Student: The target is a bacterial ribosomal subunit interface protein: MQVQINTDKNIKGGVPLSNHVQALLETRLHRYRDRLTRIEAHLSDENGHKSGSGGDDKRCVMEARPRGLHPLAVTHVAGNLDQALTGACEKLERLLESTLSQLDDPRGKPLENFD

The starting antibody Fv, numbered sequentially along each chain, is: VH: QVQLPESGPRLVKPSETLSLTCSVSGESITRSLRKWTWIRQHPGKGLEWIGNIFGSVFTNYSPSLKTRLTISIDTSKNQFYLRLNSATAADTAVYYCARGRLIGPTPGTITTIMDVWGQGTTVTVSS VL: DIVMTQSPLSLPVTPGEPASISCRSSQSLVGYFGGNYLDWYLQKPGQSPQLLIYLVSKRASGVPDRFSGSGSGTYFTLKISRVEAEDVGVYYCMQNFLLPLTFGQGTKVEIK

Predicted starting complex, target first:
């Protein structure tokens, strides 16, 4: 499982921020490590200039690439980077669970024939 | 115990490619929370970080070496590699591989430590 | 690049006496979440480097408690409360905040 982390120019996280995201993804999504080829996290400061904004100006987009499927992506916005990351990771976990359980579920298989 | 022996040619001619192998024993090279790292030490001098590889493909390179440097991994052999093109006498050093391990329970305490090092291999770049 | 400057570069010691090494960074090592990303390594004669201290003050596994680290921002100190003969070697600070990771010049500790 490949892990890539990108930040926009308004976010100065350095090595510690990169380490934090790697640890988050590799611990929370560990059970999917053999089902995914790649996870990307993109961090940005969306509304840092707007007056009157009291809260959610940090954005995290996470994209996962399951083996043999199109990419799956989620977005979370929050008041700080940790909340944006955690929220996006939780959304991605739920999306991966539902998407991959559908592939593992034989409900689309033909019923045993009474014939 | 995890061990990281380095191997490769001890003598490299100028303009040739310096190639080293780090063999990882005692754990899988694909284990989570790892950054597989190269460091070198010039004769009579201190330590220089060269670069690392994590997530099996993502690399960070020292800017001074980036144009000549490739770090790669072969998960089936449990090895990672240093390739430095166009070697010069300035590349003469002891080369170490090291395991970078991510540790810490919270964002303010998560760091990478180089907690296992190879024994080092001396590479001389000379005619 | 963050420049790491150690002092002194050579430190002769008598066994049983304290020793202190300072390390200064050219910019703050405080991360986004508040930690200080400064580590210490020891290279004993003829050996590979070994981790002593990470995150300023946390001792690596097996490191005796006579080693302690302190500091914040741009100035950091490694202390050995009572030097033993096995403590000789070159001590390096390293910043773990920005790429490229950079080491101090080293402080050679030797028995006088």
């Amino acid at each position: 499982m490949q892990v890539q982390i990108n930040t926009d120019k308004n976010i100065k996280g350095g090595v510690p921020l990169s380490n934090h995201v790697q640890a988050l993804l590799e611990t929370r999504l560990h059970r999917y490590r053999d089902r995914l080829t790649r996870i990307e996290a993109h961090l940005s400061d969306e509304n840092g200039h707007k007056s009157g904004s009291g809260g959610d100006d940090k954005r995290c987009v996470m994209e996962a690439r399951p083996r043999g499927l199109h990419p799956l992506a989620v977005t979370h916005v929050a008041g700080n980077l940790d909340q944006a990351l955690t929220g996006a990771c939780e959304k991605l976990e739920r999306l991966l669970e539902s998407t991959l359980s559908q592939l593992d579920d034989p409900r689309g298989k033909p019923l045993e024939n009474f014939d | 115990q995890v061990q990281l022996p380095e191997s490769g040619p001890r003598l490299v001619k100028p303009s040739e490619t310096l190639s080293l192998t780090c063999s990882v024993s005692g754990e899988s090279i694909t284990r989570s929370l790892r950054k597989w790292t190269w460091i070198r030490q010039h004769p009579g001098k201190g330590l220089e970080w060269i670069g690392n590889i994590f997530g099996s493909v993502f690399t960070n390179y020292s800017p001074s070496l980036k144009t000549r440097l490739t770090i790669s991994i072969d998960t089936s052999k449990n090895q990672f590699y240093l390739r430095l093109n166009s070697a010069t006498a300035a590349d003469t050093a002891v080369y170490y591989c090291a395991r970078g391990r991510l540790i810490g329970p919270t964002p303010g305490t998560i760091t990478t430590i180089m907690d296992v090092w190879g024994q080092g291999t001396t590479v001389t770049v000379s005619s | 690049d963050i420049v790491m400057t150690q002092s002194p570069l050579s430190l002769p010691v008598t066994p049983g006496e304290p020793a202190s090494i300072s390390c200064r960074s050219s910019q703050s090592l405080v991360g986004y979440f508040g930690g200080n990303y400064l580590d210490w390594y020891l290279q004993k004669p003829g050996q590979s480097p070994q981790l002593l201290i990470y995150l300023v003050s946390k001792r690596a596994s097996g490191v005796p408690d006579r080693f302690s680290g302190s500091g914040s921002g741009t100035y950091f100190t490694l202390k050995i409360s009572r030097v033993e003969a096995e403590d000789v070697g070159v001590y390096y600070c390293m910043q773990n905040f920005l790429l490229p990771l950079t080491f101090g010049q080293g402080t050679k500790v030797e028995i006088k």

Tutor: Every structure and binding effect here is a computational prediction, not a measurement.

Student: How does LC tyrosine 32 to aspartate, with LC phenylalanine 97 to isoleucine, compare with the starting design?

Tutor: It is predicted to outperform it, and becomes our reference. In CDR-L1, Tyr32 rests against target Leu81. Asp32 keeps that contact, reaches target Ile11 and Lys12, and hydrogen-bonds to the backbone of Lys12 and Gly13. In CDR-L3, Ile97 preserves a backbone hydrogen bond with target Val15 and contact with Pro16, while adding Lys12. A carboxylate suits exposed backbone amides, so a closer grip on this target loop may explain the gain, though neither mutation can take sole credit.

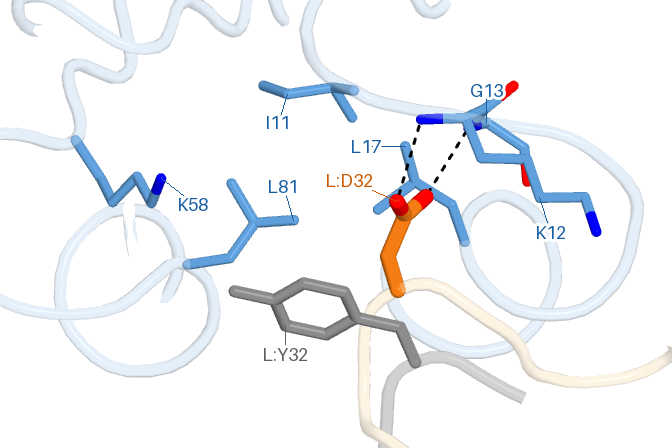
LC tyrosine 32 to aspartate, old side chain gray and new orange, with target residues including Lys12, Gly13 and Leu81 in blue. These views use one predicted model apiece and draw its polar contacts as dashes; some don't hold up in repeat predictions, and the text doesn't count them.

Student: Does LC isoleucine 97 to aspartate make the binder stick better?

Tutor: Yes, predicted binding improves, making this the reference. Asp97 trades nonpolar contact with target Lys12 and Pro16 for a salt bridge to Lys12, keeping the backbone bond to Val15. LC Asp32 also gains a hydrogen bond to target Gly14. The charge pairing and the extra bond plausibly both contribute.

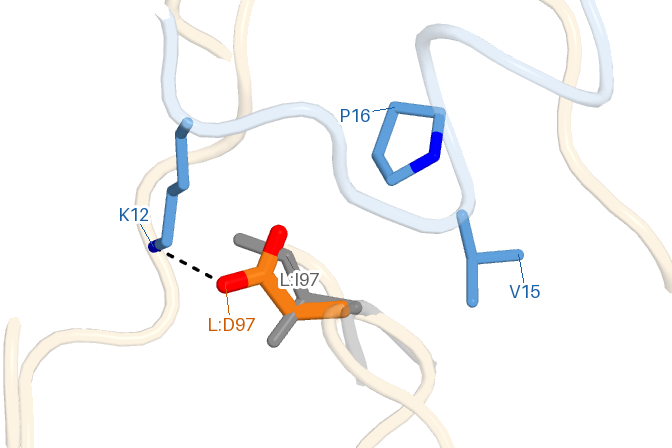
LC isoleucine 97 to aspartate, with target Lys12, Val15 and Pro16.

Student: Does HC glycine 108 to proline leave affinity intact?

Tutor: Yes, predicted affinity holds, and the reference stays. This CDR-H3 glycine only grazes target His20. Proline's ring lies against His20 and Asp82, but the added contact brings no evident benefit.

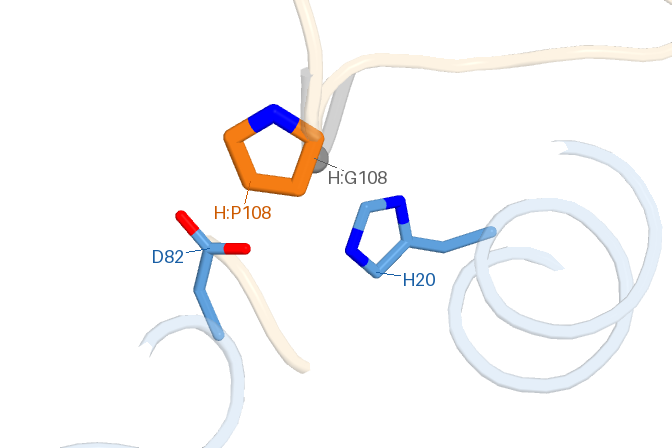
HC glycine 108 to proline, with target His20 and Asp82.

Student: How does HC glycine 108 to asparagine compare?

Tutor: It closely matches the reference in predicted affinity. Glycine's glancing contact with target His20 disappears, and asparagine finds no lasting partner. Together with proline, this suggests the position contributes little.

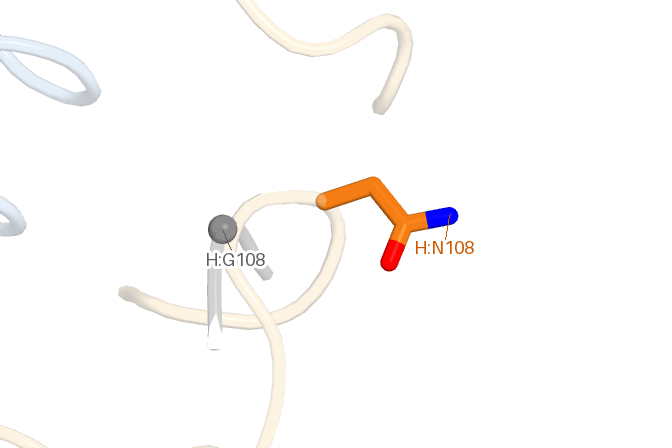
HC glycine 108 to asparagine, with the old binder overlaid on the new pose and no target residue near enough to show.

Student: Does LC glycine 31 to tryptophan, with LC phenylalanine 33 to serine, strengthen binding?

Tutor: No, predicted binding stays roughly where it was. Phe33 covers target Pro16, Leu17, His20, Leu81 and Asp82, whereas Ser33 only hydrogen-bonds to Asp82. Trp31 takes over Pro16, Leu17 and Leu81, where glycine merely brushed Pro16. One aromatic ring may be standing in for another, although LC Asp32 loses its bonds to target Lys12 and Gly13.

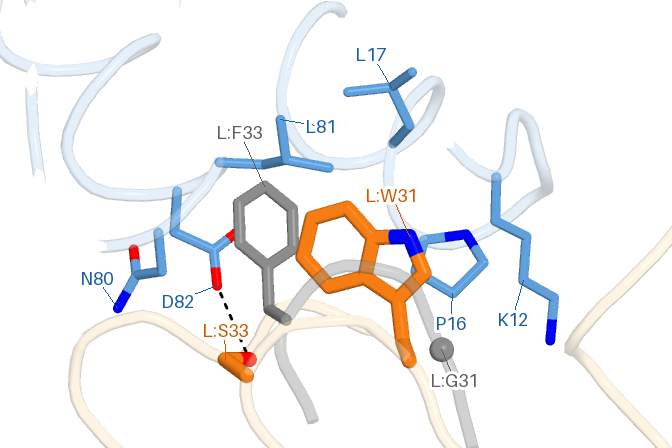
LC glycine 31 to tryptophan and phenylalanine 33 to serine, the old binder overlaid on the new pose, with target Pro16, Leu17, Leu81 and Asp82.

Student: Is affinity preserved with LC phenylalanine 33 to tyrosine?

Tutor: Yes, it is expected to be about the same. Tyrosine retains the ring's contacts and adds a hydrogen bond to target His20. Such a bond competes with water, which may explain why nothing is gained.

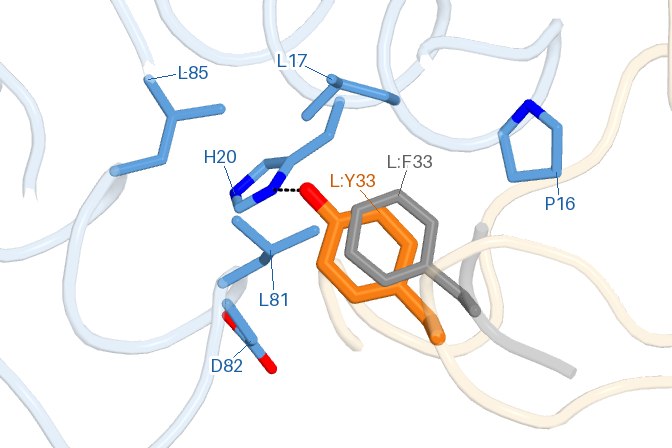
LC phenylalanine 33 to tyrosine, with target Pro16, Leu17, His20, Leu81 and Asp82.

Student: Where does HC leucine 33 to arginine stand against the reference?

Tutor: The two are predicted to be about level. This CDR-H1 leucine lies against target Ala23 and Glu26, with a backbone hydrogen bond to Glu26. Arginine keeps that bond and the Ala23 contact, adding a salt bridge to Glu26 and a hydrogen bond to Thr27. The cost of dehydrating and ordering its long side chain may offset these.

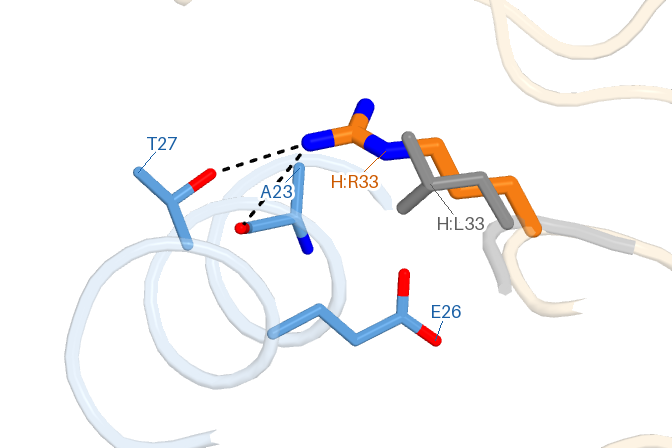
HC leucine 33 to arginine, with target Ala23, Glu26 and Thr27.

Student: Does HC threonine 112 to asparagine, with LC phenylalanine 33 to glutamate, tighten binding?

Tutor: No, computed binding hardly moves. In CDR-H3, Asn112 loses threonine's hydrogen bond to target Asn19. LC Glu33 gives up target Pro16, Leu17 and His20, but still meets Leu81 and Asp82 and bonds to the latter's backbone. New contacts between the HC and target Gln22 might compensate, but the mutations' effects cannot be separated.

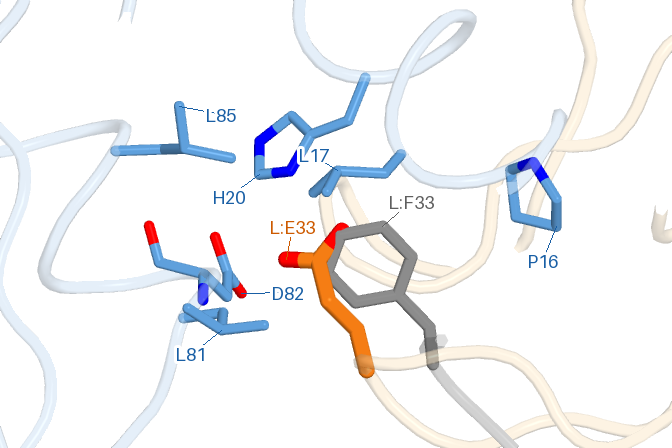
LC phenylalanine 33 to glutamate, with target Pro16, Leu17, His20, Leu81 and Asp82.

Student: Does HC threonine 112 to leucine leave affinity intact?

Tutor: Predicted affinity actually increases, so this becomes the reference. Leucine loses the hydrogen bond to target Asn19 and scarcely reaches it. Elsewhere, HC Leu33 gains contact with target Thr27, and HC Leu102 with Gln22. Leucine might help settle CDR-H3, but its own contacts do not explain the improvement.

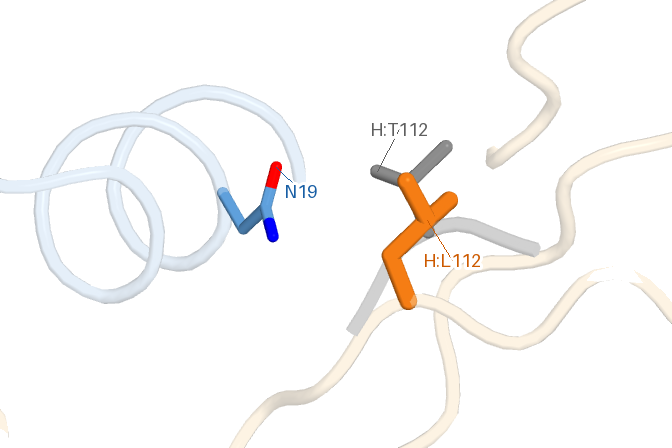
HC threonine 112 to leucine, with target Asn19.

Student: How does LC valine 30 to leucine, with LC aspartate 32 to glycine, compare?

Tutor: It is predicted to match the reference, which stays. Leu30 keeps valine's backbone hydrogen bond to target Lys12. Gly32 loses aspartate's bonds to target Lys12, Gly13 and Gly14 and makes only faint contact. Those bonds therefore appear dispensable in this pairing, for reasons the contacts leave unclear.

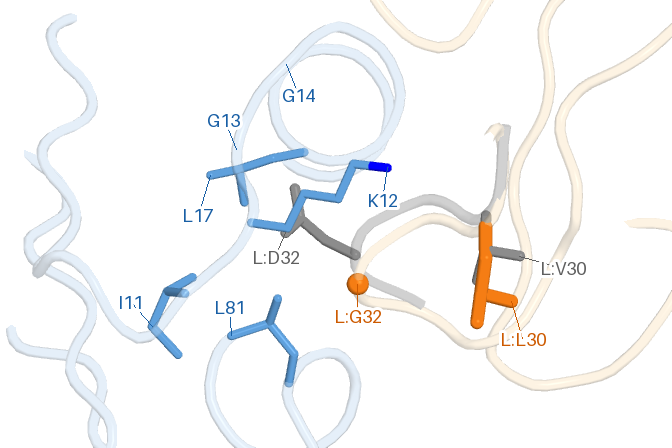
LC valine 30 to leucine and aspartate 32 to glycine, with target Lys12, Gly13, Gly14 and Leu17.

Student: Does LC aspartate 97 to leucine improve binding?

Tutor: No, modelled binding is roughly unchanged. Leucine replaces the salt bridge with nonpolar contact against target Lys12 and Pro16, and the backbone bond to Val15 survives. Charge is apparently not essential here. Isoleucine made similar contacts yet trailed aspartate in an earlier background, so side-chain shape may matter too.

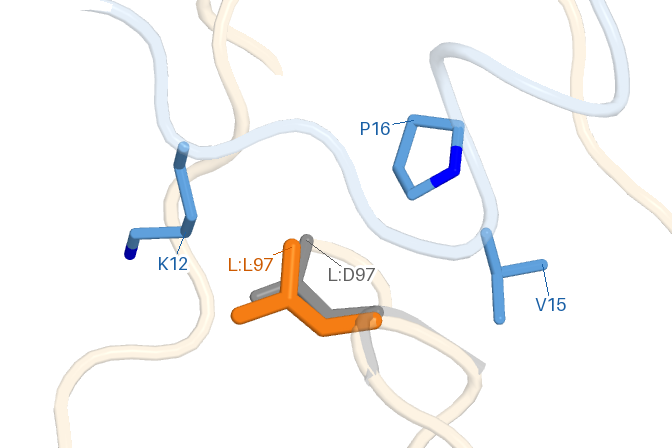
LC aspartate 97 to leucine, with target Lys12, Val15 and Pro16.

Student: Does affinity hold with LC aspartate 32 to leucine?

Tutor: No, predicted affinity drops. Leucine touches target Ile11, Lys12, Leu17 and Leu81 but cannot hydrogen-bond to the loop's backbone, and LC Ser28 loses its bond to target Lys12. Since the glycine variant is tolerated, missing bonds may not be the whole story. Leucine could be screening polar backbone from water without offering it a partner.

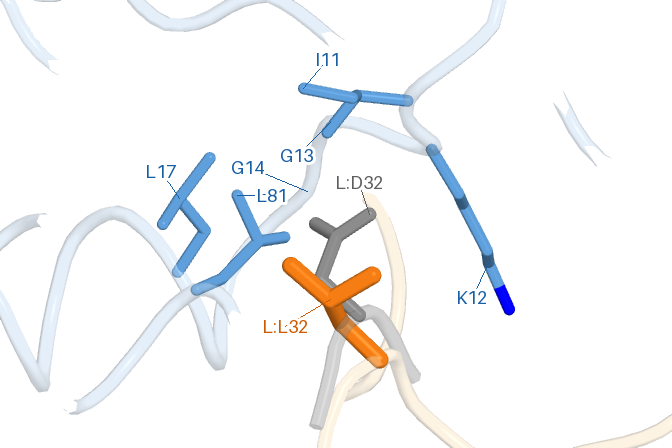
LC aspartate 32 to leucine, with target Ile11, Lys12, Gly13, Gly14, Leu17 and Leu81.

Student: How does LC asparagine 96 to phenylalanine measure up?

Tutor: It is predicted to fall short of the reference. Both side chains sit at the fringe of target Val15 and Pro16, and LC Phe33 loses contact with target Leu85. The ring may disturb CDR-L3, though direct contacts offer little explanation.

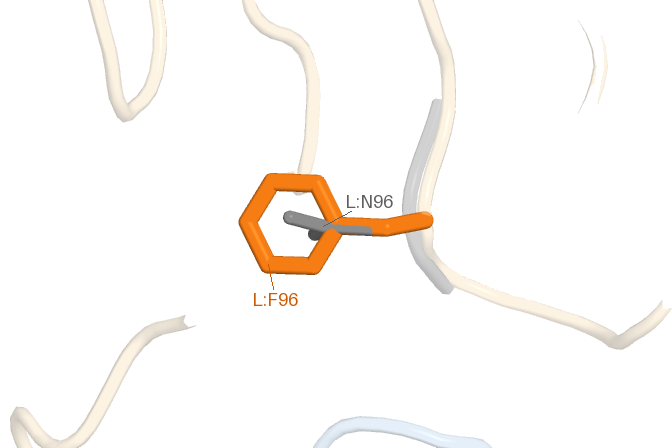
LC asparagine 96 to phenylalanine, with no target residue near enough to show.

Student: Does LC aspartate 97 to tryptophan make it stick better?

Tutor: No, predicted binding is far worse. Tryptophan keeps the backbone bond to target Val15 and presses against Lys12, Gly14 and Pro16. The salt bridge goes, as do the bonds from LC Ser28 to target Lys12 and LC Asp32 to target Gly14. Leucine loses those too without harm, so tryptophan's bulk is the likelier problem.

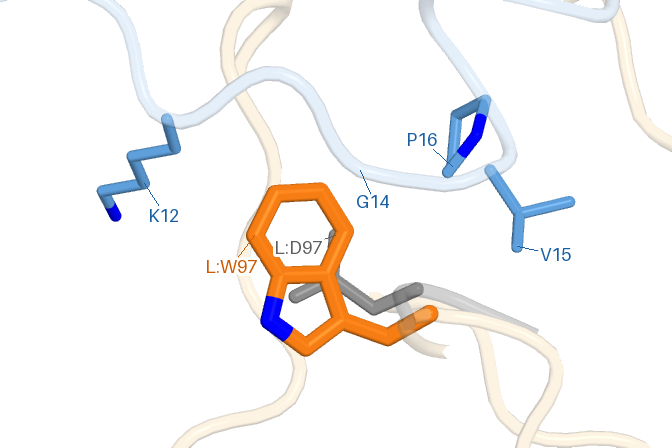
LC aspartate 97 to tryptophan, with target Lys12, Gly14, Val15 and Pro16.

Student: Does HC leucine 33 to isoleucine, with LC phenylalanine 33 to leucine, leave affinity intact?

Tutor: No, affinity is expected to fall. HC Ile33 touches target Glu26 but loses the backbone bond to it, along with contact with Ala23 and Thr27. LC Leu33 covers less than the ring, missing target Pro16 and Leu85. Either mutation, or both, could be responsible.

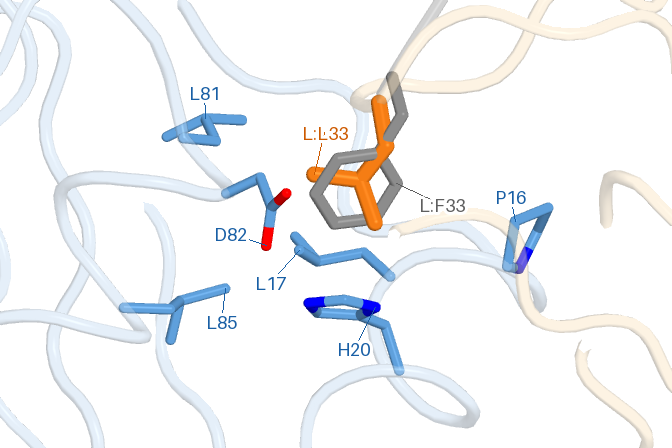
LC phenylalanine 33 to leucine, with target Pro16, Leu17, His20, Leu81, Asp82 and Leu85.

Student: Which design is best overall?

Tutor: The one carrying LC Asp32, LC Asp97 and HC Leu112, which is predicted to bind far better than the start, with a confidently modelled interface. Its sequence is: VH: QVQLPESGPRLVKPSETLSLTCSVSGESITRSLRKWTWIRQHPGKGLEWIGNIFGSVFTNYSPSLKTRLTISIDTSKNQFYLRLNSATAADTAVYYCARGRLIGPTPGTITLIMDVWGQGTTVTVSS VL: DIVMTQSPLSLPVTPGEPASISCRSSQSLVGDFGGNYLDWYLQKPGQSPQLLIYLVSKRASGVPDRFSGSGSGTYFTLKISRVEAEDVGVYYCMQNDLLPLTFGQGTKVEIK

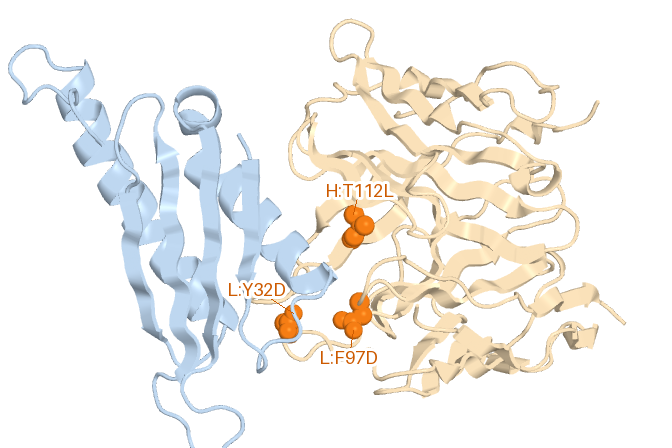
The final complex, target pale blue and binder pale orange, with side chains that differ from the start as orange spheres.

Student: What does this target want from a binder?

Tutor: The predictions favor gripping the target's Lys12 to Val15 stretch with backbone hydrogen bonds from LC positions 28, 30 and 97. They favor aspartate at LC 32 and 97, although leucine also serves at 97, as does glycine at 32 alongside Leu30. Phenylalanine or tyrosine at LC 33 suits the patch around target Leu17, His20 and Leu81, though some paired replacements are tolerated.

Along the target helix from Asn19 to Thr27, the modelled interface relies on HC Lys35 for a hydrogen bond, and on nonpolar HC Phe54, Leu102 and Ile110, while HC Phe58 covers the target's N-terminus. Leucine or arginine fits HC 33, leucine is preferred at HC 112, and HC 108 is permissive.

The predictions argue against leucine at LC 32, phenylalanine at LC 96, HC Ile33 combined with LC Leu33 and, above all, tryptophan at LC 97.